A minibinder for a biotin/lipoyl-binding carrier protein from Acetobacteraceae, step by step

Target, biotin/lipoyl-binding carrier protein (possibly one domain of it): MAEIRVKAEIAGSVWKILVQPGEAVAAEDSLMLLESMKMEIPVVAPRAGTVLEWRVAEGEAVAEGDVVVVLRA
Starting binder, an 87-residue minibinder: GRSRYRSRVRALLTIDDARGDVERRAFTIRSTKRNRKRDALLFAAKFIRDNGIKDPSASVEPLDPNDPDRVRATIRGPGFTLTLEIQ

Co-folded model of the target and the binder:
Amino acid sequence: MAEIRVKAEIAGSVWKILVQPGEAVAAEDSLMLLESMKMEIPVVAPRAGTVLEWRVAEGEAVAEGDVVVVLRA
Amino acid sequence: GRSRYRSRVRALLTIDDARGDVERRAFTIRSTKRNRKRDALLFAAKFIRDNGIKDPSASVEPLDPNDPDRVRATIRGPGFTLTLEIQ
Repeated sequence: MAEIRVKAEIAGSVWKILVQPGEAVAAEDSLMLLESMKMEIPVVAPRAGTVLEWRVAEGEAVAEGDVVVVLRA
Repeated sequence: GRSRYRSRVRALLTIDDARGDVERRAFTIRSTKRNRKRDALLFAAKFIRDNGIKDPSASVEPLDPNDPDRVRATIRGPGFTLTLEIQ
């Protein structure tokens, strides 16, 4: 089974985590909300999978390209 | 259900400065029907970053209440407004 490293597409902070480890997600499901420049931007699943592990916590600053969550396909 | 398939969609960027000058540019972006608003917000955020826009604000709203695939993102900065319409 493949692991999918989901990355932040722009710098910001983790506003809210929407899914928990063990939860199944479909492609384009929102995984977390990123706050960037006063906008709430969903980070979405690139493919269907199961949430394996969060690499960030709510309130944490992230840079563009940082891995935020790992999914198992 | 709303499609999760990413496709190329037309977008219109309107740049309106405080002096009344208006510029329009048409282009394509990749987007899904499910995440049209999110895709517009992400474009706006990157545009703000890439152009060094100071003290920006942005919002996204439907262009047509009967077609959620058509949205408008409005970015406001000092002395200008940018509007991105997903067509």

The structures here are models and the binding effects are read from them, so every outcome below is a prediction, not a measurement. In this protein family the cofactor is carried on a lysine between two methionines, here K38 between M37 and M39. The binder sits over that region. The target offers a greasy patch (I10, M37, M39, I41, P42, V44) edged with acids (E9, E28, D29, E40, E64).

The starting binder met it in two places. Its loops brought R4, R6, T32, R34 and N35 to the target's E28 and D29. Its helix 1 set L41, L42 and I48 on the greasy patch, with R38 bonded to E9 and R49 to E64, and A58 on strand 3 touched M39. Each step was compared with the running best, which at first was this design.

Step 1 made the changes R4→L, R38→E and A45→E. Predicted binding was far weaker, and the running best stayed. R4 had bonded to the backbone of the target's A27 and paired with D29; R38 had paired with E9 and rested on P42 and V44; A45 only grazed the greasy patch. The variant's pose was too uncertain to read new contacts. A likely reason is charge: two new acids and two lost arginines face an acidic target.

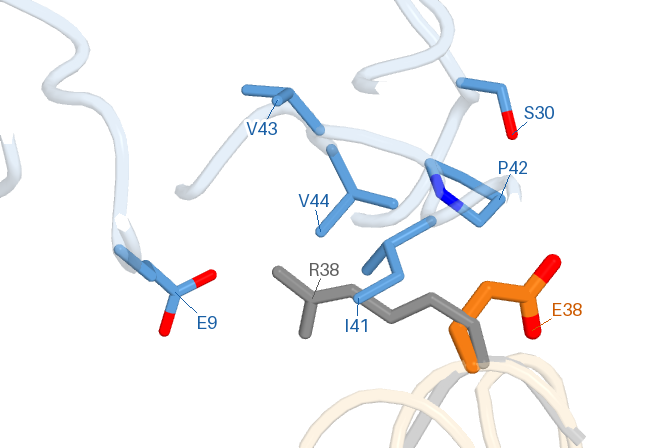
Binder R38→E, with the old side chain in gray, the new one in orange and target residues including E9, P42 and V44 in blue; the variant is laid onto the earlier design's pose. Here and below, any dashes link polar atoms that lie close in one sampled model; the description keeps to bonds found in a majority of the models.

Step 2 made the changes A18→D, R49→A and I53→V. Computed binding went down, and the set was dropped. R49 had held a salt bridge to the target's E64, while A49 only brushed I10 and M37. Binder K46 picked up E64 and the backbone of E9, and P56 reached M37, but R4 no longer lay against E28. Residues 18 and 53 touched nothing before or after. Alanine's lack of charge probably mattered, since it cannot pair with E64.

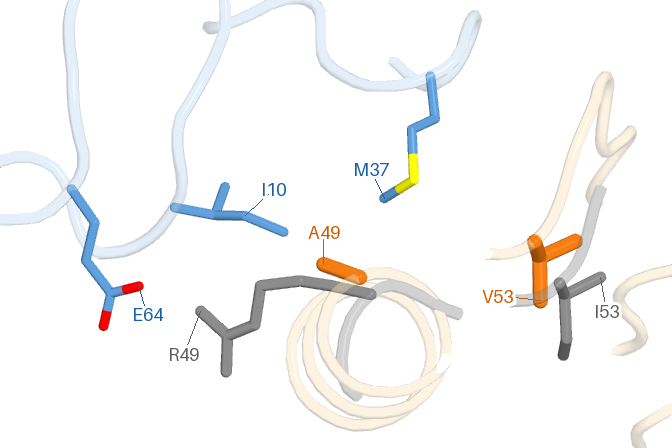
Binder R49→A and I53→V, near target residues I10, M37 and E64.

Step 3 made the changes R34→Q, N35→D, K46→R and A58→S. The set was predicted to be strongly deleterious and was not kept. Before it, R34 paired with the target's D29, N35 hydrogen-bonded to E28 and its backbone, K46 lightly touched E9 and I10, and A58 met M39. No trustworthy pose emerged afterward. One plausible cause is D35, an acid placed where N35 had faced E28, though four changes came together.

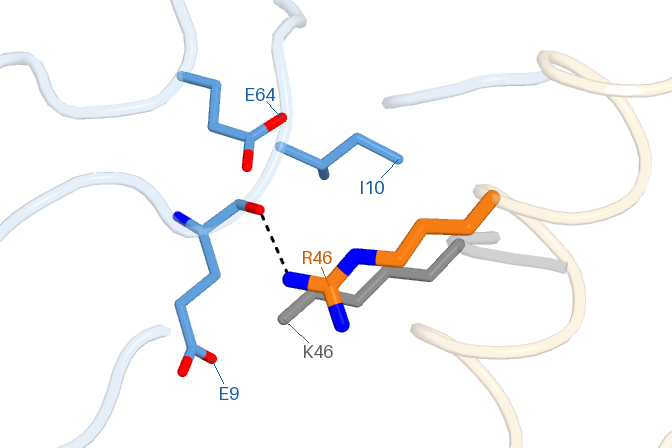
Binder K46→R, near target residues E9, I10 and E64.

Step 4 made the changes N35→D, L41→V and I48→L. It scored far below the running best in the predictions, so nothing carried over. L41 had covered the target's M39 and I48 had covered M37; the new pose was again unreliable. N35→D was shared with the previous step, and repulsion from E28 could again contribute, but neither step tested it alone.

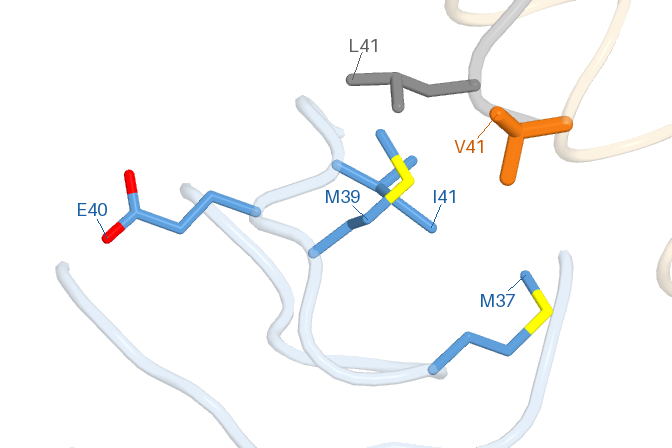
Binder L41→V, near target residues M37, M39, E40 and I41.

Step 5 made the changes R4→D, T32→S and L41→Q. Predicted binding was stronger, and D4, S32 and Q41 entered the running best. D4 gave up R4's bonds to A27 and D29 yet still lay against the target's E28. S32 kept its hydrogen bond to E28, and Q41 covered I41 as well as M39. Nearby, R6 settled on E28, R34 on D29 and A45 on I10, while L42 let go of I41. An acid beside E28 is not an obvious gain, and the contacts do not show which change helped.

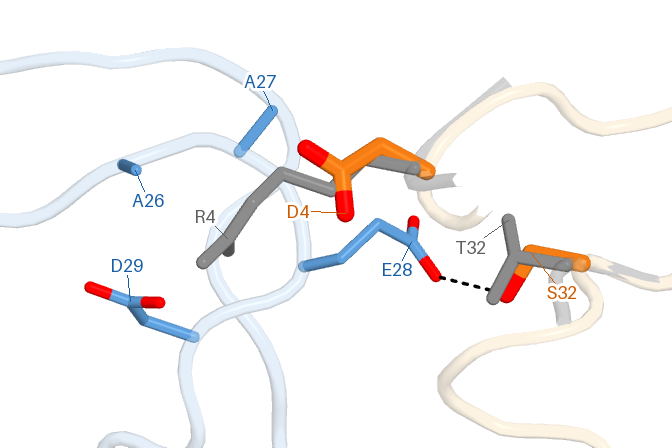
Binder R4→D and T32→S, near target residues A26, A27, E28 and D29.

Step 6 made the changes D4→Q, S32→V and N35→W. Computed binding went down, and the running best was unchanged. All three residues had touched the target's E28, and none of their replacements held a contact. R6 lost its salt bridge to E28 too, and R34 no longer rested there. Q41 gained a bond to the backbone of E40 and L42 regained I41, without making up the loss. Valine's side chain cannot hydrogen-bond, which may be part of the reason.

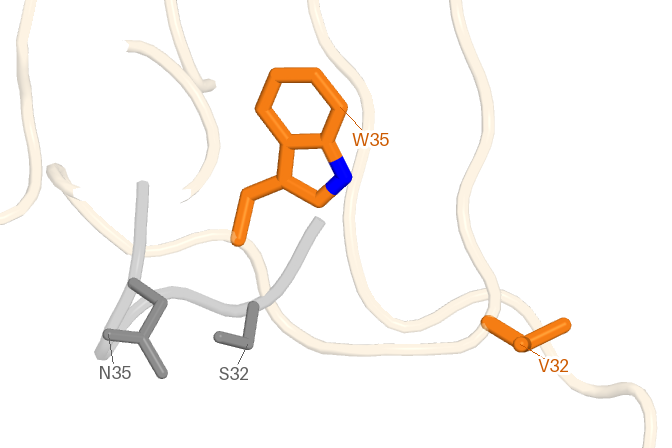
Binder N35→W and S32→V, with the old binder laid onto the new pose and no target residue close enough to be drawn.

Step 7 made the changes R34→K, L42→Y, A45→V and R49→H. The set was predicted to be deleterious and was set aside. K34 kept the salt bridge to the target's D29 and its place on E28; Y42 kept E9 and I10 and added I41; V45 held I10 and M37. H49, however, lost both I10 and the salt bridge to E64. K46 took over E64 and P56 touched M37, while R6 slipped off E28. The smaller, weakly charged histidine may be the weak point.

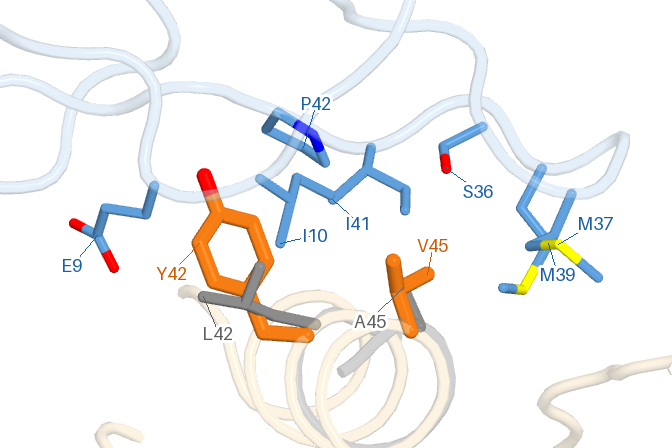
Binder A45→V and L42→Y, near target residues including E9, I10, M37, M39 and I41.

Step 8 made the changes R38→I, L42→K and A58→V. Predicted binding was far weaker, and the running best stood. I38 still rested on the target's P42 but lost V44, the salt bridge to E9 and the bond to P42's backbone. K42 paired with E9 and touched I41 but gave up I10. V58 kept M39, while Q41 lost I41 and A45 lost M37. Isoleucine cannot replace arginine's charge, and K42's new salt bridge apparently did not compensate.

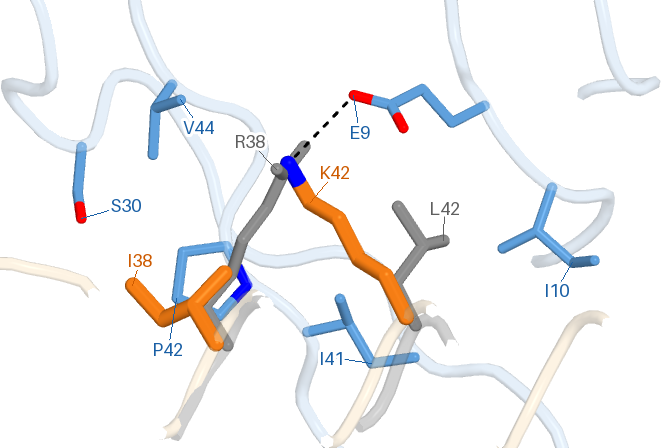
Binder R38→I and L42→K, near target residues including E9, I10, I41, P42 and V44.

Step 9 made the changes R19→D and Q41→L. The pair scored below the running best in the predictions and was not carried forward. L41 kept the target's M39 but lost I41. A45 lost I10 and M37, R6 left E28, and K46 gained I10. This fits a preference for glutamine at 41, but R19→D, away from the interface, also swapped a positive charge for a negative one, so the cause stays open.

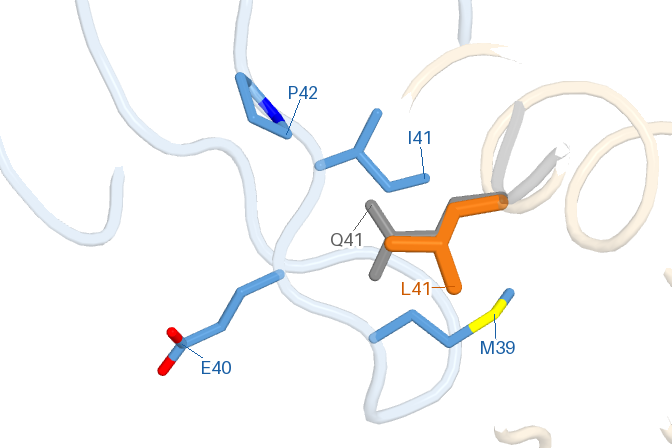
Binder Q41→L, near target residues M39, E40, I41 and P42.

Step 10 made the changes K33→R and L82→A. Computed binding went up, and R33 and A82 joined the running best. Neither position held the target before or after, so the contacts do not explain the gain.

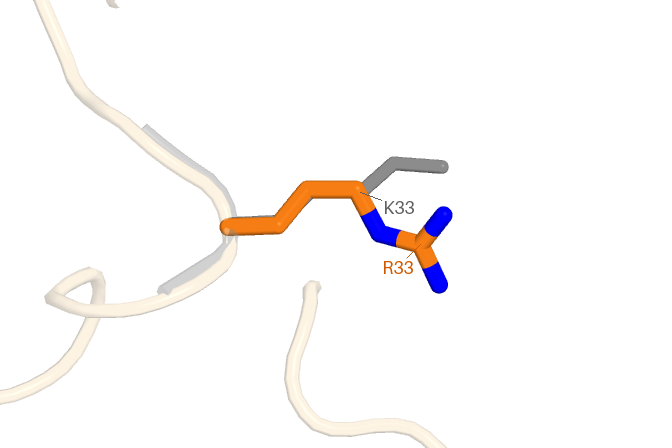
Binder K33→R, with no target residue close enough to be drawn.

Step 11 made the changes R34→N, R38→L, I48→Y and R49→L. They were predicted to be strongly deleterious, and the running best remained. The three arginines had paired with the target's D29, E9 and E64 in turn, and I48 had covered M37. No dependable pose was found for the variant. Losing three positive charges against these acids is a reasonable explanation, though Y48 may also have contributed.

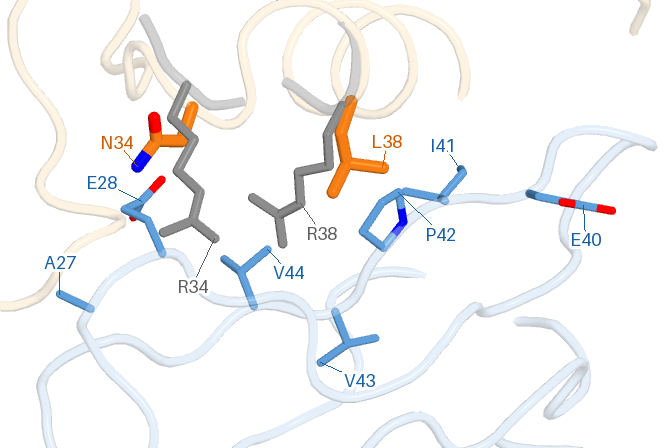
Binder R38→L and R34→N, laid onto the earlier design's pose, near target residues including A27, E28, P42 and V44.

Step 12 made the changes R8→D, L13→M, I53→V and I86→V. Predicted binding was stronger, and all four were carried forward. None of these positions touched the target in either model, so any benefit would have to be indirect, and its source is unknown. I53→V had also been part of step 2, where the set lost ground.

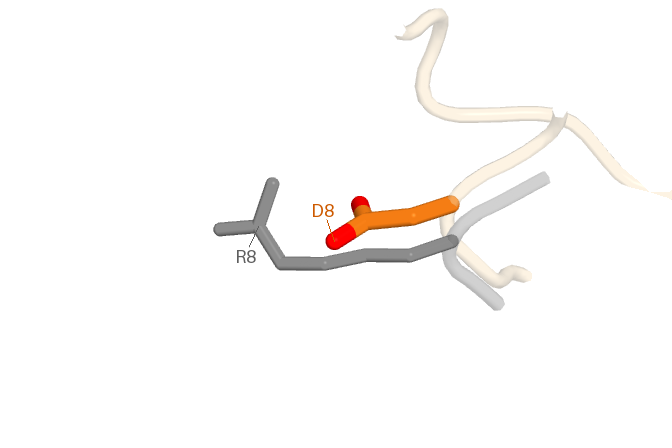
Binder R8→D, with no target residue close enough to be drawn.

Step 13 made the changes D4→E, N35→G and R38→F. The set scored far below the running best in the predictions and was discarded. D4 had lain against the target's E28, N35 had bonded to E28 and its backbone, and R38 had joined E9 to the P42 and V44 surface. The new pose could not be trusted. Glycine has no side chain to bond with and phenylalanine no charge for E9, so either could have contributed.

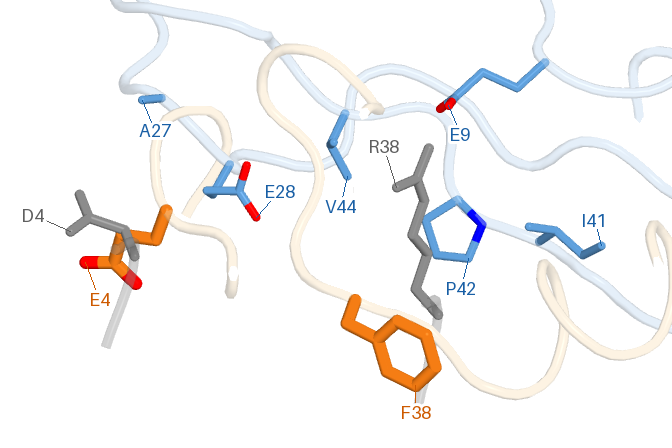
Binder R38→F and D4→E, laid onto the earlier design's pose, near target residues including E9, E28, P42 and V44.

Step 14 made the changes R6→F, R34→S, A44→G and R49→Y. Computed binding went down sharply, and the running best held. F6 lost the target's E28 entirely, S34 only grazed it, and G44 lost A44's light touch on M39. Y49 did find I10, M37 and the backbone of A11, and K46 took up E64. Even so, D4, S32 and N35 all lost contacts at E28. Removing two arginines from the acidic edge probably loosened the loops there.

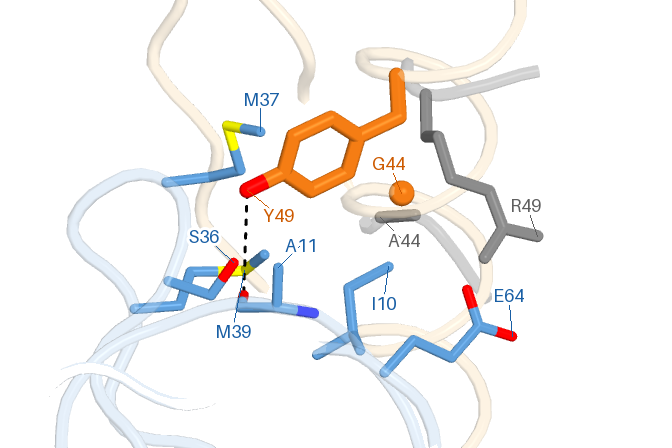
Binder R49→Y and A44→G, near target residues including I10, A11, M37, M39 and E64.

Step 15 made the changes Q41→G, L42→R, A44→G and I48→V. Predicted binding was far weaker, and none was kept. Q41 had covered the target's M39 and I41, L42 had covered E9 and I10, and I48 had covered M37. The variant gave no clear pose. Three of the replacements are smaller, which would leave the greasy patch less well filled.

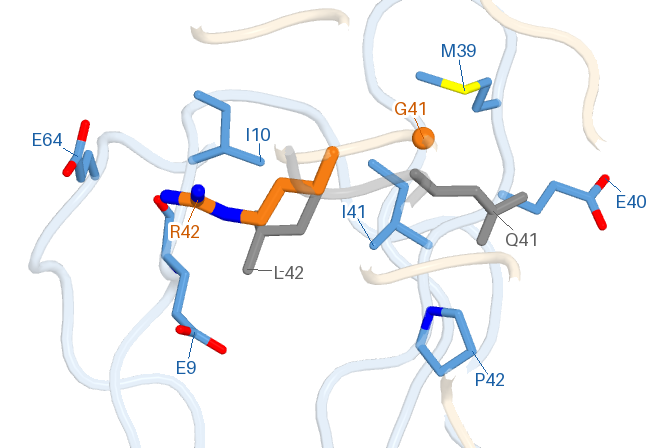
Binder L42→R and Q41→G, laid onto the earlier design's pose, near target residues including E9, I10, M39, I41 and E64.

Step 16 made the changes N35→G and K46→Q. The pair was predicted to be strongly deleterious, and the running best stayed. G35 lost both hydrogen bonds at the target's E28, and R6 and S32 lost theirs to E28 as well. Q46 kept a light touch on E9 and I10 but not E64. New contacts from Q41 to E40, L42 to I41 and A58 to M37 did not offset this. The missing side chain at 35 is the likelier cause, though K46→Q also removed a charge.

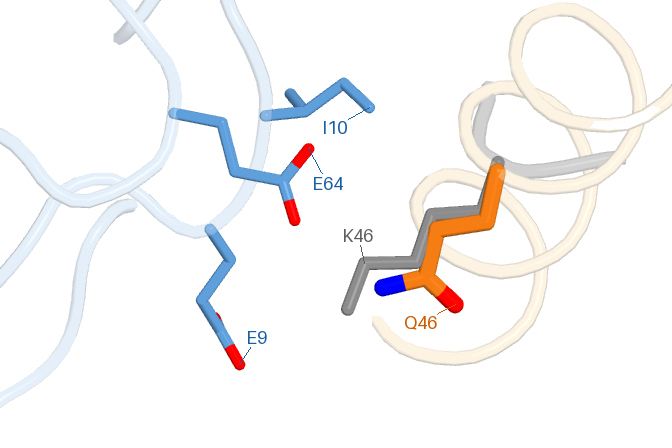
Binder K46→Q, near target residues E9, I10 and E64.

Step 17 made the changes D16→P, S32→T, N35→Q and A82→L. Computed binding went down, and the set was dropped. T32 kept its hydrogen bond to the target's E28. Q35 still bonded to E28's backbone but traded its other bond there for contact with V44. R6 lost E28 altogether. Residues 16 and 82 touched nothing. The longer glutamine may fit less well than asparagine, but the other changes cloud that reading.

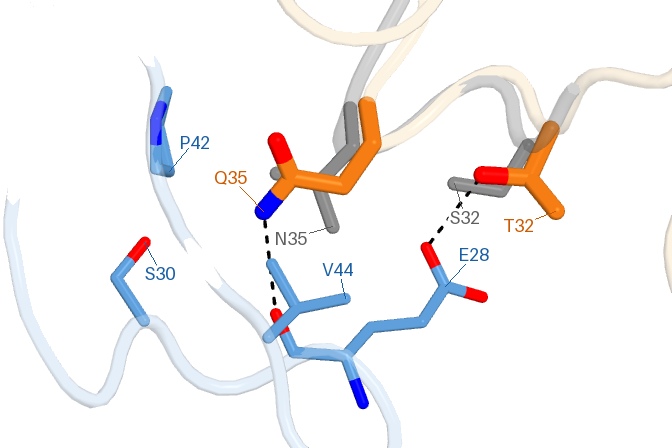
Binder N35→Q and S32→T, near target residues E28, S30, P42 and V44.

Step 18 made the changes R34→Y, R38→I and R49→M. The set scored far below the running best in the predictions and went no further. Y34 kept only a bond from its own backbone to the target's E28, I38 kept only P42, and M49 lay on I10, A11 and M37 without pairing with E64. R33 and K46 formed salt bridges to E9 and E64, yet D4 and R6 lost E28. Greasy contact seems not to have replaced the three lost charges.

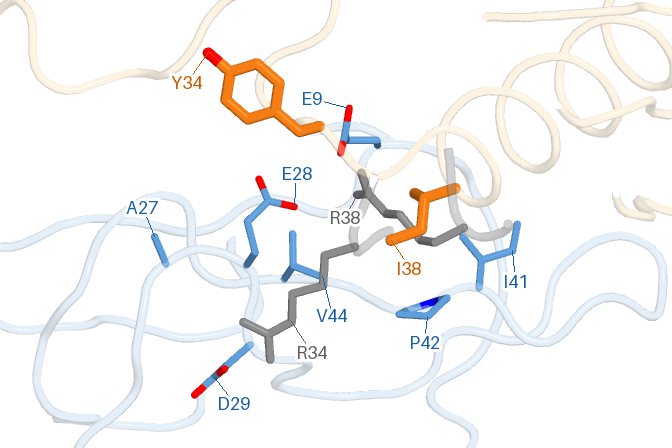
Binder R38→I and R34→Y, near target residues including E9, E28, D29, P42 and V44.

Step 19 made the changes D4→W and I48→W. Predicted binding was far weaker, and the running best was left as it stood. W4 still lay against the target's E28, W48 still covered M37, and P56 gained M37. The contacts therefore do not account for the drop; the bulk of two tryptophans is a possible cause.

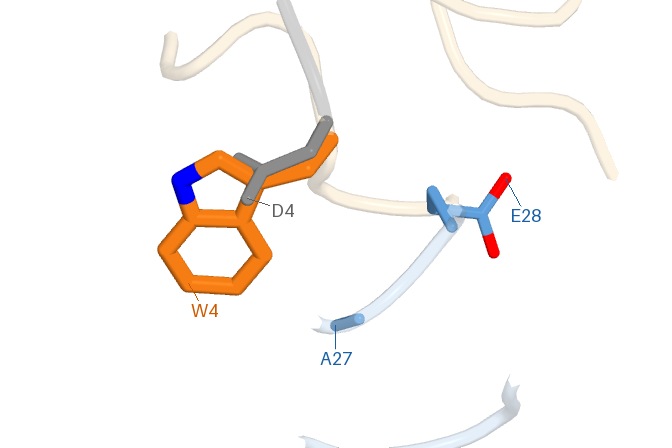
Binder D4→W, near target residues A27 and E28.

The best design overall is the one reached at step 12, predicted to bind far more strongly than the start: GRSDYRSDVRALMTIDDARGDVERRAFTIRSSRRNRKRDAQLFAAKFIRDNGVKDPSASVEPLDPNDPDRVRATIRGPGFTATLEVQ

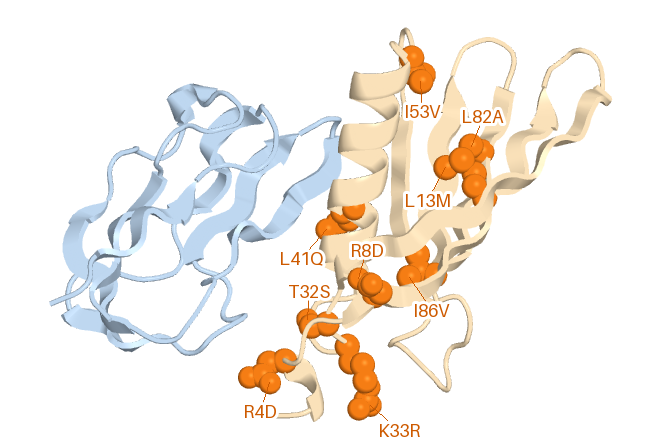
The whole final complex, with the target in pale blue, the binder in pale orange and the side chains that differ from the start as orange spheres.

What the predictions favor for this target is a positively charged rim around a well-fitted greasy center. R38 is the clearest case: E, I, L and F all came with large predicted losses, and isoleucine failed even where it kept P42. R34 and R49 also look worth keeping, for D29 and E64. Their milder losses came with lysine at 34 and with alanine or histidine at 49, always alongside other changes. R6 belongs with them, on thinner evidence.

N35 suits E28 best as asparagine; D, G, W and Q all appeared in weaker sets. At 32, a small hydroxyl side chain keeps the bond to E28, and valine did not. Position 4 is harder to read: aspartate arrived with a gain, while Q, E and W came with losses, and charge alone does not explain that.

On the greasy center, the predictions favor glutamine at 41, leucine at 42 and isoleucine at 48, with small alanines at 44, 45 and 58. Avoid acids facing E9 or E28 without a specific test, glycine at 35, 41 or 44, and large aromatics at 48. Changes away from the interface accompanied two of the gains, but their contacts teach no rule. Since nearly every change came in company, testing single changes at 4, 35, 41 and 49 would teach the most next.